Biochemist: The target is a DUF2283 domain-containing protein from the Microgenomates group.

Target sequence: MKTKIEYEKKDDVLMIWFSQKKIDFAEQEGDAIMHFSKKNEPVLLEILDASKFLKETSKTLPLQVKQQIFSS

Starting nanobody sequence: EVQLVESGGGLVQPGGSLTLSCAASGFTFNSYSMAWYRQAPGKKRELVAGIGRKGSADYMDSVKGRFTISRDNAKNSVYLQMNSLRAEDTAVYYCARERIQGRWDIDNGDSWGQGTLVTVSS

Co-folded model of the target and the binder:
Amino acid sequence: MKTKIEYEKKDDVLMIWFSQKKIDFAEQEGDAIMHFSKKNEPVLLEILDASKFLKETSKTLPLQVKQQIFSS
Amino acid sequence: EVQLVESGGGLVQPGGSLTLSCAASGFTFNSYSMAWYRQAPGKKRELVAGIGRKGSADYMDSVKGRFTISRDNAKNSVYLQMNSLRAEDTAVYYCARERIQGRWDIDNGDSWGQGTLVTVSS
Repeated sequence: MKTKIEYEKKDDVLMIWFSQKKIDFAEQEGDAIMHFSKKNEPVLLEILDASKFLKETSKTLPLQVKQQIFSS
Repeated sequence: EVQLVESGGGLVQPGGSLTLSCAASGFTFNSYSMAWYRQAPGKKRELVAGIGRKGSADYMDSVKGRFTISRDNAKNSVYLQMNSLRAEDTAVYYCARERIQGRWDIDNGDSWGQGTLVTVSS
């Protein structure tokens, strides 16, 4: 599966898509919400307050994601 | 258990105003986008307004300038202020928690209230 990374600016949420499967349930731990399929497969990870997180970890992010977050 | 309880519906004359409230419990309210949807008889349920976790709001075109969505994270509540009401606004209004933050469509709603009826009639 091809991983896709998106940033939702209005709510400051980083979205990491692991698949296109239907989301059935989610688990939240702190500022992270992990969404799962009915078969317990990871589908989507949402990182809340993502700009703070991304500034702290920016060396590891793909350039396209950095450009979406910091240049817009 | 996630619970959403709407209130504030009623009968109102055209041009009138009404405030809907939604009390939320059973989840981390501050982390979720919330929305108001409505369903008129014989029609599909449609988005009215959505509000992000940081308060950014989106509205369907027909209610822009007349309706205001808001949230109070300290009270775990979402509100819909409806002004300049028209007969076409008659519907059951539903509060929803959105599955994916910042997205507004009926398939993204993962928890729903029972609805509150708004009737606009002279």

Structural biologist: All the structures and binding outcomes here are computed predictions, not measurements.

Biochemist: Numbering sequentially along each chain, what does I100A in the nanobody's CDR3 do?

Structural biologist: Ile100 rests against the target's Trp17, Ile23 and Leu44. The variant ranks lower than the starting design, which remains our reference, the best design so far. Its position on the target is uncertain, but alanine is probably too small to cover that hydrophobic patch.

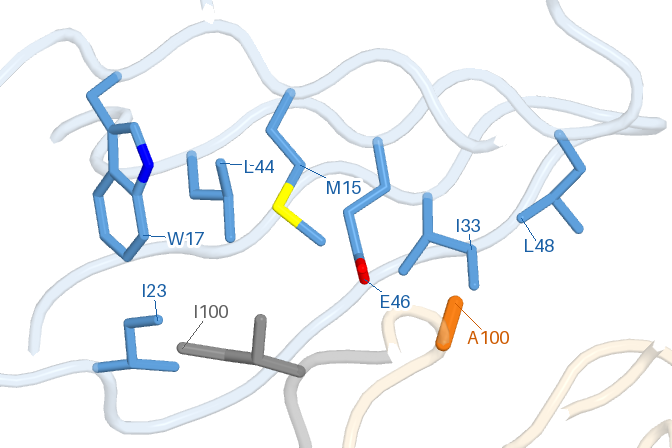
I100A overlaid on the reference pose, with the old side chain gray, the new one orange and target residues, including Trp17, Ile23 and Leu44, blue. The close-ups each come from a single predicted structure, whose polar contacts are dashed; the text follows the consensus of the predictions, so the two can differ.

Biochemist: What about R53V with S56D, in CDR2?

Structural biologist: Arg53 forms a salt bridge with target Asp49, touches Asp11 and Leu48, and hydrogen-bonds to the Asp11 backbone. Ser56 lies against target Lys10. The pair is predicted to impair binding, and no reliable pose emerges. Removing a positive charge and adding a negative one near aspartates may be unfavorable, though neither mutation is isolated.

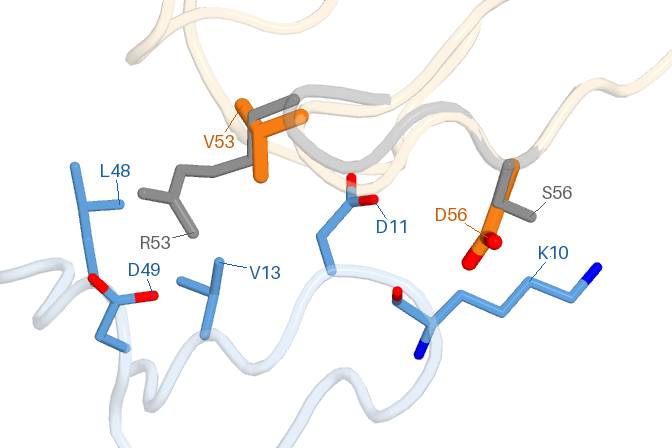
R53V and S56D overlaid on the reference pose, near target Lys10, Asp11, Leu48 and Asp49.

Biochemist: And K54Y, in the same loop?

Structural biologist: Lys54 contacts target Asp11 and Asp12 and pairs its charge with Asp49. The variant scores about level with the reference and is not kept. Tyrosine preserves the first two contacts and hydrogen-bonds to Asp49, perhaps compensating for the salt bridge. Target Asp11 also gains a bond to the binder's Gly102 backbone, while losing its packing with Arg53.

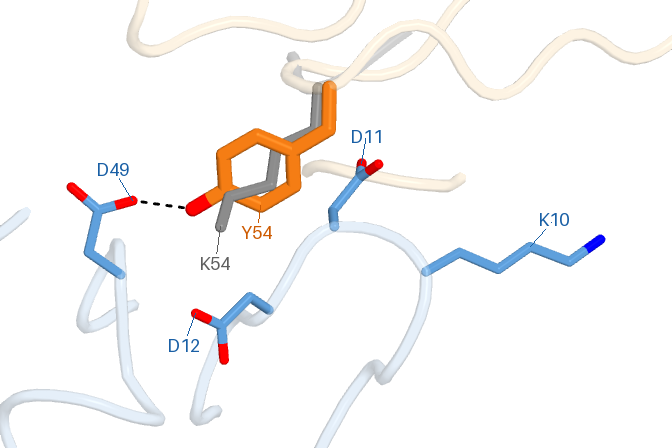
K54Y beside target Asp11, Asp12 and Asp49.

Biochemist: How does G109V fare?

Structural biologist: Gly109, in CDR3, has no lasting contact with the target. This variant ranks higher and becomes the reference. Valine makes no lasting contact either, so the interface doesn't explain the gain; it might restrict the loop's flexibility.

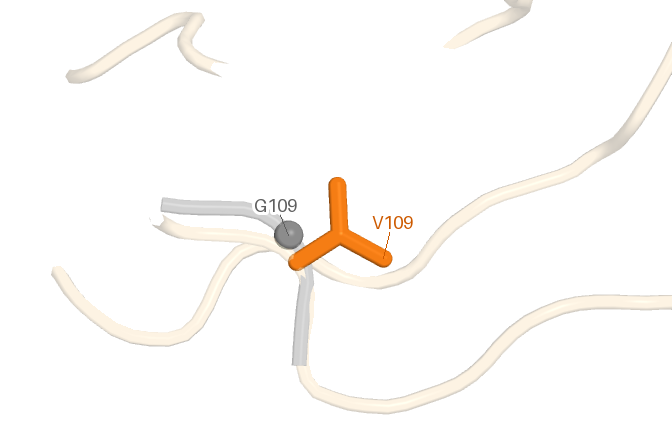
G109V, with no target residue close enough to draw.

Biochemist: With Val109 in place, what does R103W do?

Structural biologist: Arg103 of CDR3 leans on target Trp17 in this reference. The mutation is predicted to impair binding. Tryptophan meets the same residue, so the contacts offer no clear reason.

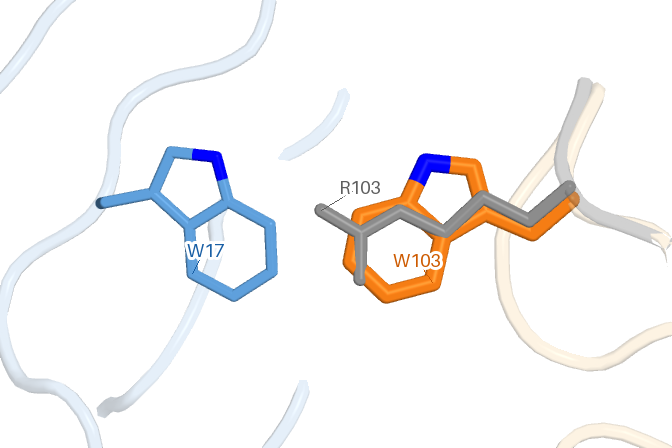
R103W next to target Trp17.

Biochemist: What happens with Q101Y?

Structural biologist: Gln101, also in CDR3, sits against target Glu46 and hydrogen-bonds to it through its own backbone. The variant scores far below the reference and cannot be placed reliably. A rigid aromatic ring may not fit where the slimmer glutamine does.

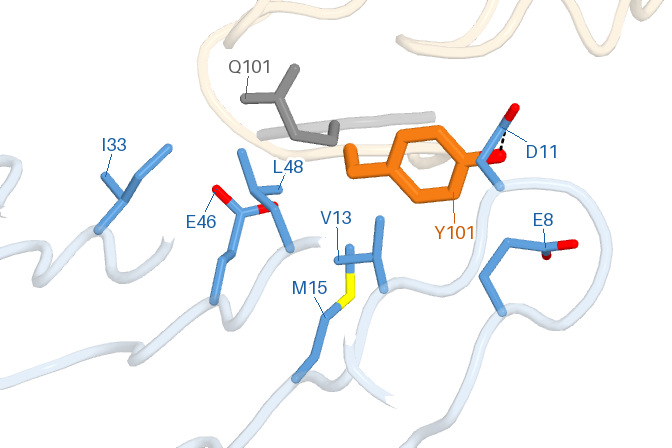
Q101Y among target Val13, Met15, Glu46 and Leu48.

Biochemist: Suppose R53S and I100V are combined?

Structural biologist: Arg53 engages target Asp11, Leu48 and Asp49, while Ile100 covers Met15, Trp17, Ile23 and Leu44. This combination ranks far lower, with no dependable pose. Shortening both side chains plausibly weakens two contact areas at once, but their shares cannot be separated.

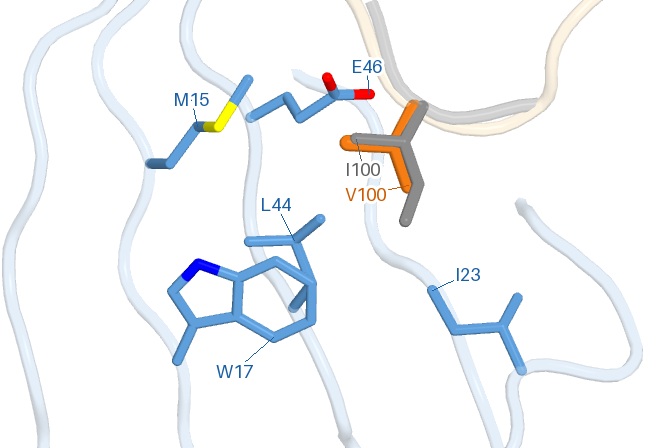
I100V with target Met15, Trp17, Ile23 and Leu44.

Biochemist: What about G52N in CDR2?

Structural biologist: Gly52 only grazes target Asp11. Asparagine is predicted to impair binding severely. The resulting pose is uncertain, but a side chain here may crowd the loop or disturb a backbone shape that glycine allows.

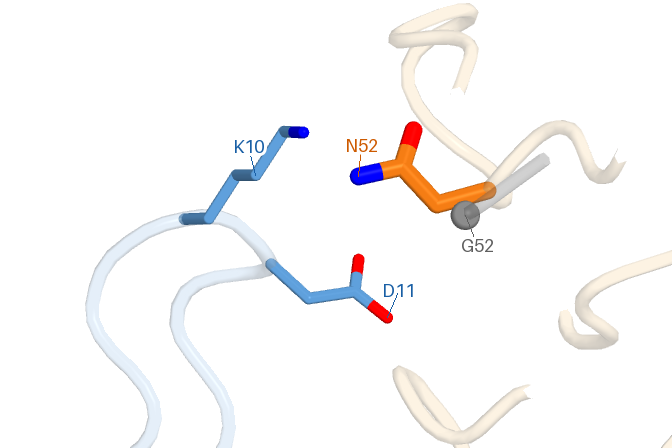
G52N near target Lys10 and Asp11.

Biochemist: And R53I together with W104Y?

Structural biologist: Arg53 has its salt bridge to target Asp49 and its contacts with Asp11 and Leu48; Trp104 in CDR3 has no consistent target partner. The variant scores above the reference, so both mutations carry forward. Ile53 loses the salt bridge but still touches Asp11 and Leu48, its backbone bonded to Asp11. Tyr104 also lacks a consistent partner.

Elsewhere, binder Ser56 gains a hydrogen bond to Asp11 and Gln101 reaches target Val13 and Leu48, while binder Tyr32 and Lys54 lose their packing with Ile33 and Asp12, respectively. The salt bridge at 53 appears dispensable, but either mutation could supply the gain.

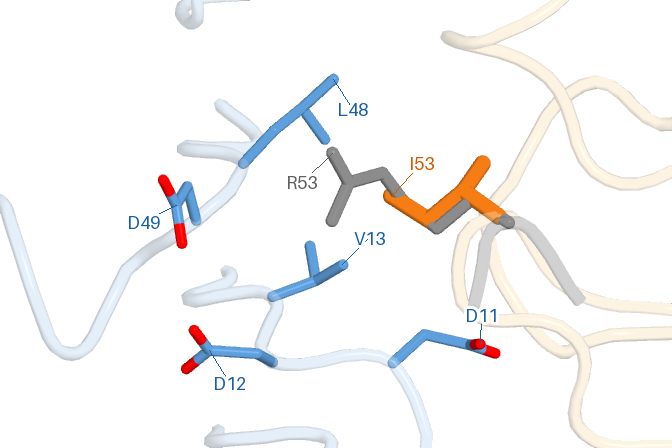
R53I beside target Asp11, Leu48 and Asp49.

Biochemist: How does I100L compare with that new reference?

Structural biologist: Ile100 contacts target Trp17, Ile23 and Leu44. The leucine variant ranks far lower. It keeps those partners and adds His35, so lost contacts are not the explanation. The patch may prefer isoleucine's particular shape.

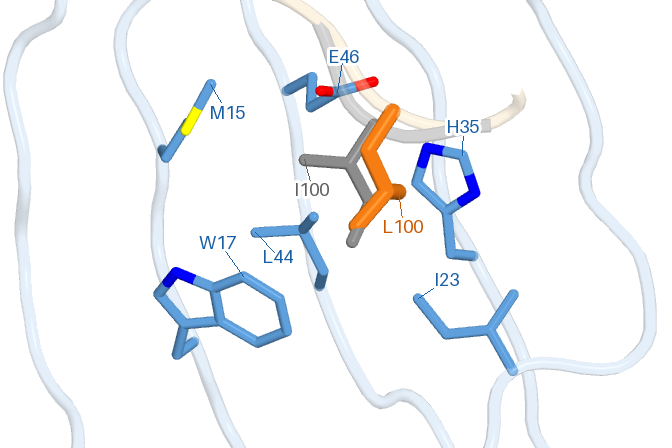
I100L among target Trp17, Ile23, His35 and Leu44.

Biochemist: What does Y32R do in CDR1?

Structural biologist: Tyr32 now just brushes target Gln28. The mutation is predicted to improve binding and joins the reference. Arg32 only skims target Ile33, but binder Arg99 gains a hydrogen bond to the Asp24 backbone, and Gln101 gains one to Glu46. Contacts from binder Ile53 to Leu48, Ser56 to Asp11 and Gln101 to Val13 drop away. The benefit may be indirect, through how CDR3 settles.

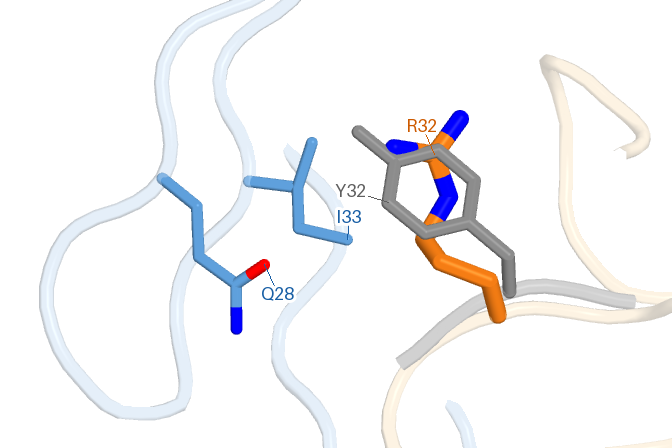
Y32R near target Gln28 and Ile33.

Biochemist: What if G52L accompanies Q101Y?

Structural biologist: Gly52 lightly touches target Asp11, and Gln101 now bonds to Glu46 through both backbone and side chain. The pair scores far below the reference and yields no trustworthy pose. Added bulk could hurt at either site, in line with the earlier single mutations.

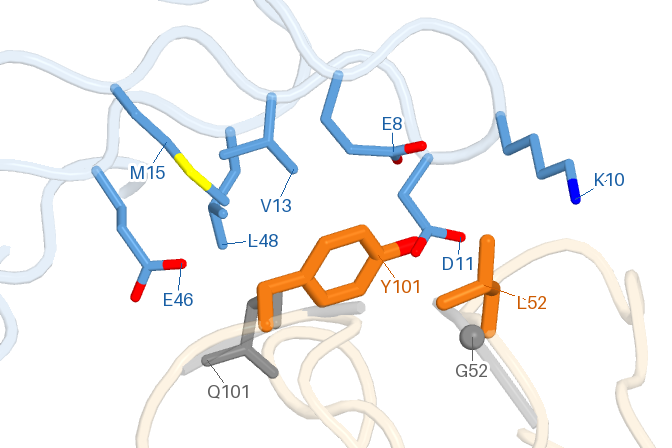
G52L and Q101Y overlaid on the reference pose, near target Lys10, Asp11 and Glu46.

Biochemist: And I53R with R99L?

Structural biologist: Ile53 contacts target Asp11; Arg99 in CDR3 lies along Ile23 and bonds to the Asp24 backbone. This variant ranks lower. Arg53 recovers its salt bridge to target Asp49, but binder Lys54 loses its own. Leu99 touches target Ile23 and His35 without the Asp24 bond. Trading salt bridges may gain little while the lost bond costs something, though the effects are entangled.

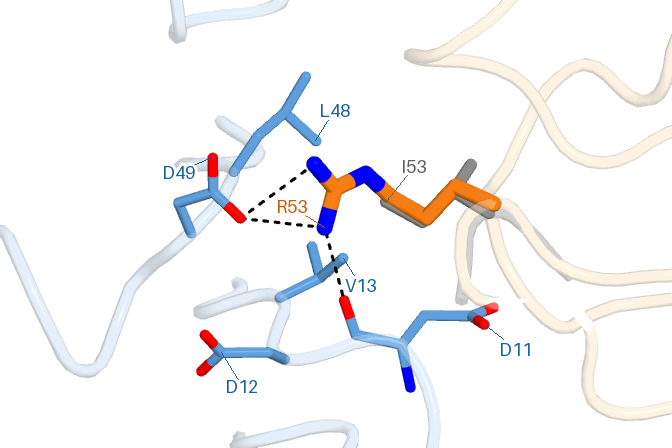
I53R beside target Asp11, Leu48 and Asp49.

Biochemist: What about R99K alone?

Structural biologist: Arg99 again starts with target Ile23 and Asp24 as partners. Predicted binding is essentially unchanged, and the reference keeps arginine. Lysine makes only glancing contact with target Ile23, His35 and Glu46, suggesting that the Asp24 bond is not essential, at least when the positive charge remains.

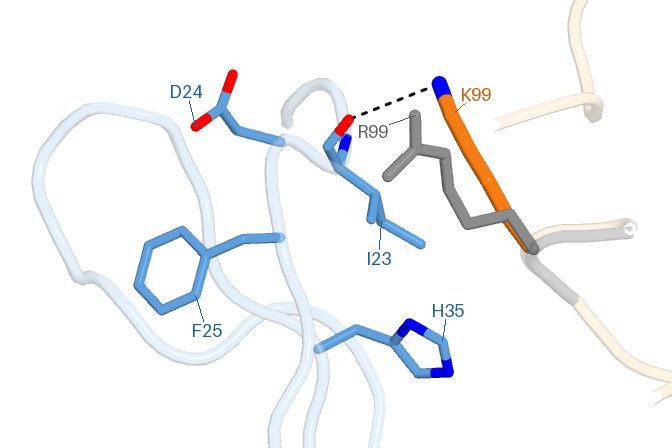
R99K with target Ile23, Asp24, Phe25 and His35.

Biochemist: How do G52A and D58K do together?

Structural biologist: In CDR2, Gly52 and Asp58 make marginal contact with target Asp11 and Lys10, respectively. The variant scores far below the reference. Ala52 still grazes Asp11, and Lys58 has no stable target contact, which explains little. A need for glycine at 52 or repulsion from Lys10 could contribute.

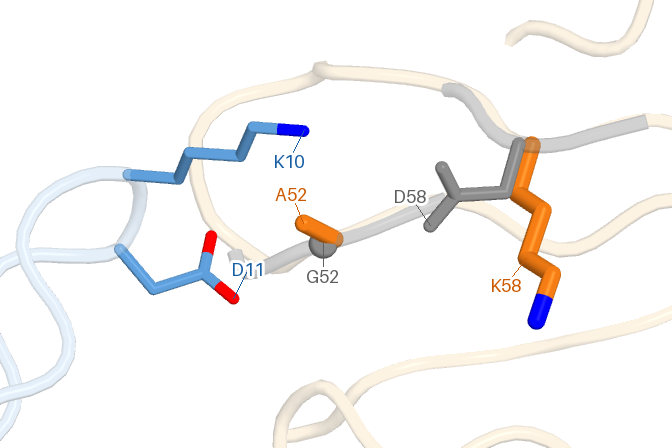
G52A and D58K near target Lys10 and Asp11.

Biochemist: What is the effect of I100N?

Structural biologist: Ile100 covers target Met15, Trp17, Ile23 and Leu44 here. Asparagine is predicted to impair binding greatly. It retains only Ile23 and Leu44, and a polar amide probably suits this hydrophobic surface poorly. Among other shifts, binder Gln101 loses its side-chain bond to Glu46.

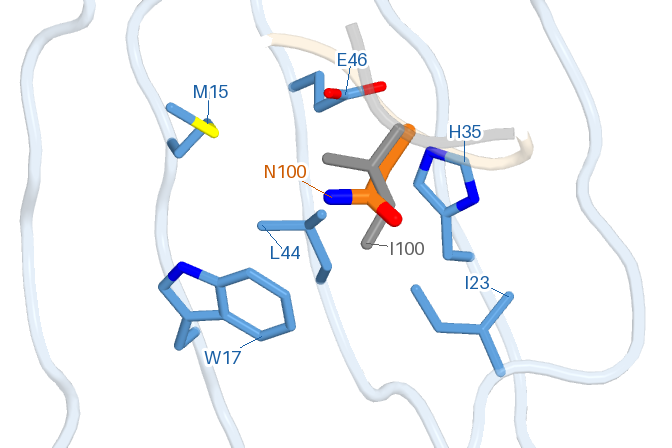
I100N among target Met15, Trp17, Ile23 and Leu44.

Biochemist: And S31M in CDR1?

Structural biologist: Ser31 hydrogen-bonds to target Gln28. The variant ranks far lower. Methionine touches target Gln28, Asp31 and Leu48 but loses that bond, and binder Arg99 loses its bond to Asp24. New contacts from binder Ile53 to Leu48 and Arg103 to Glu6 apparently don't compensate, so a small polar residue seems better suited.

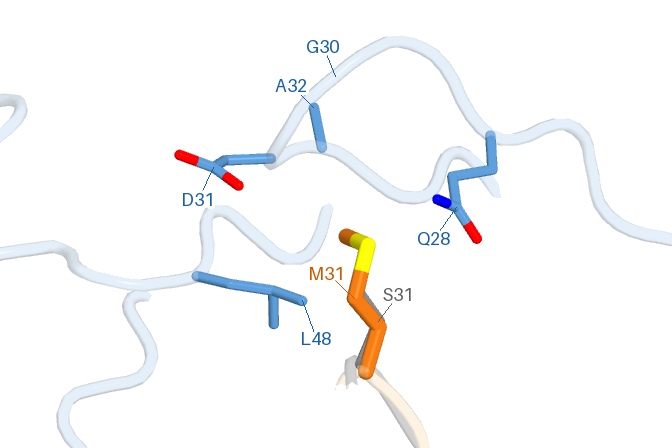
S31M near target Gln28, Asp31 and Leu48.

Biochemist: Which design comes out best overall?

Structural biologist: The one carrying Y32R, R53I, W104Y and G109V. It ranks far higher than the start, and its interface is predicted with confidence.

Final sequence: EVQLVESGGGLVQPGGSLTLSCAASGFTFNSRSMAWYRQAPGKKRELVAGIGIKGSADYMDSVKGRFTISRDNAKNSVYLQMNSLRAEDTAVYYCARERIQGRYDIDNVDSWGQGTLVTVSS

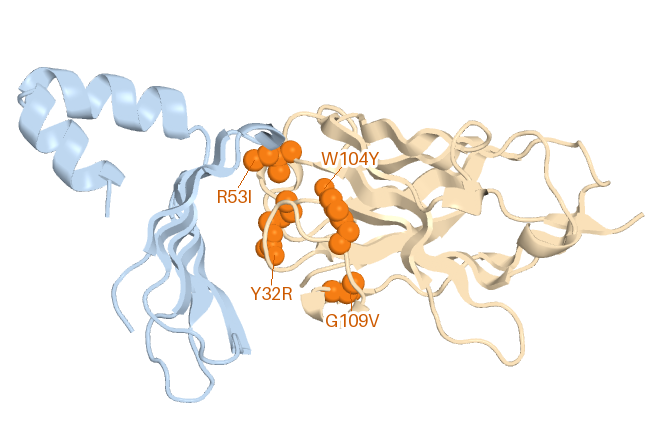
The final complex, with the target pale blue, the binder pale orange and side chains that differ from the start as orange spheres.

Biochemist: So what does this target want from a binder?

Structural biologist: The predictions favor isoleucine at binder position 100, against the target's Met15, Trp17, Ile23 and Leu44. Around it they favor polar partners: Gln101 for target Glu46 and a small Ser31 for Gln28. Arg103 is preferred to tryptophan beside target Trp17, while position 99 accepts arginine or lysine.

Facing the target's acidic Asp11 and Asp49, CDR2 does best with Gly52, and position 54 can reach Asp49 with lysine or tyrosine. Ile53 is supported only in combination with Tyr104. Arg32 and Val109 are favored despite little or no direct contact.

The predictions argue against adding a side chain at 52, putting a bulky residue at 31 or 101, or replacing Ile100, even with leucine.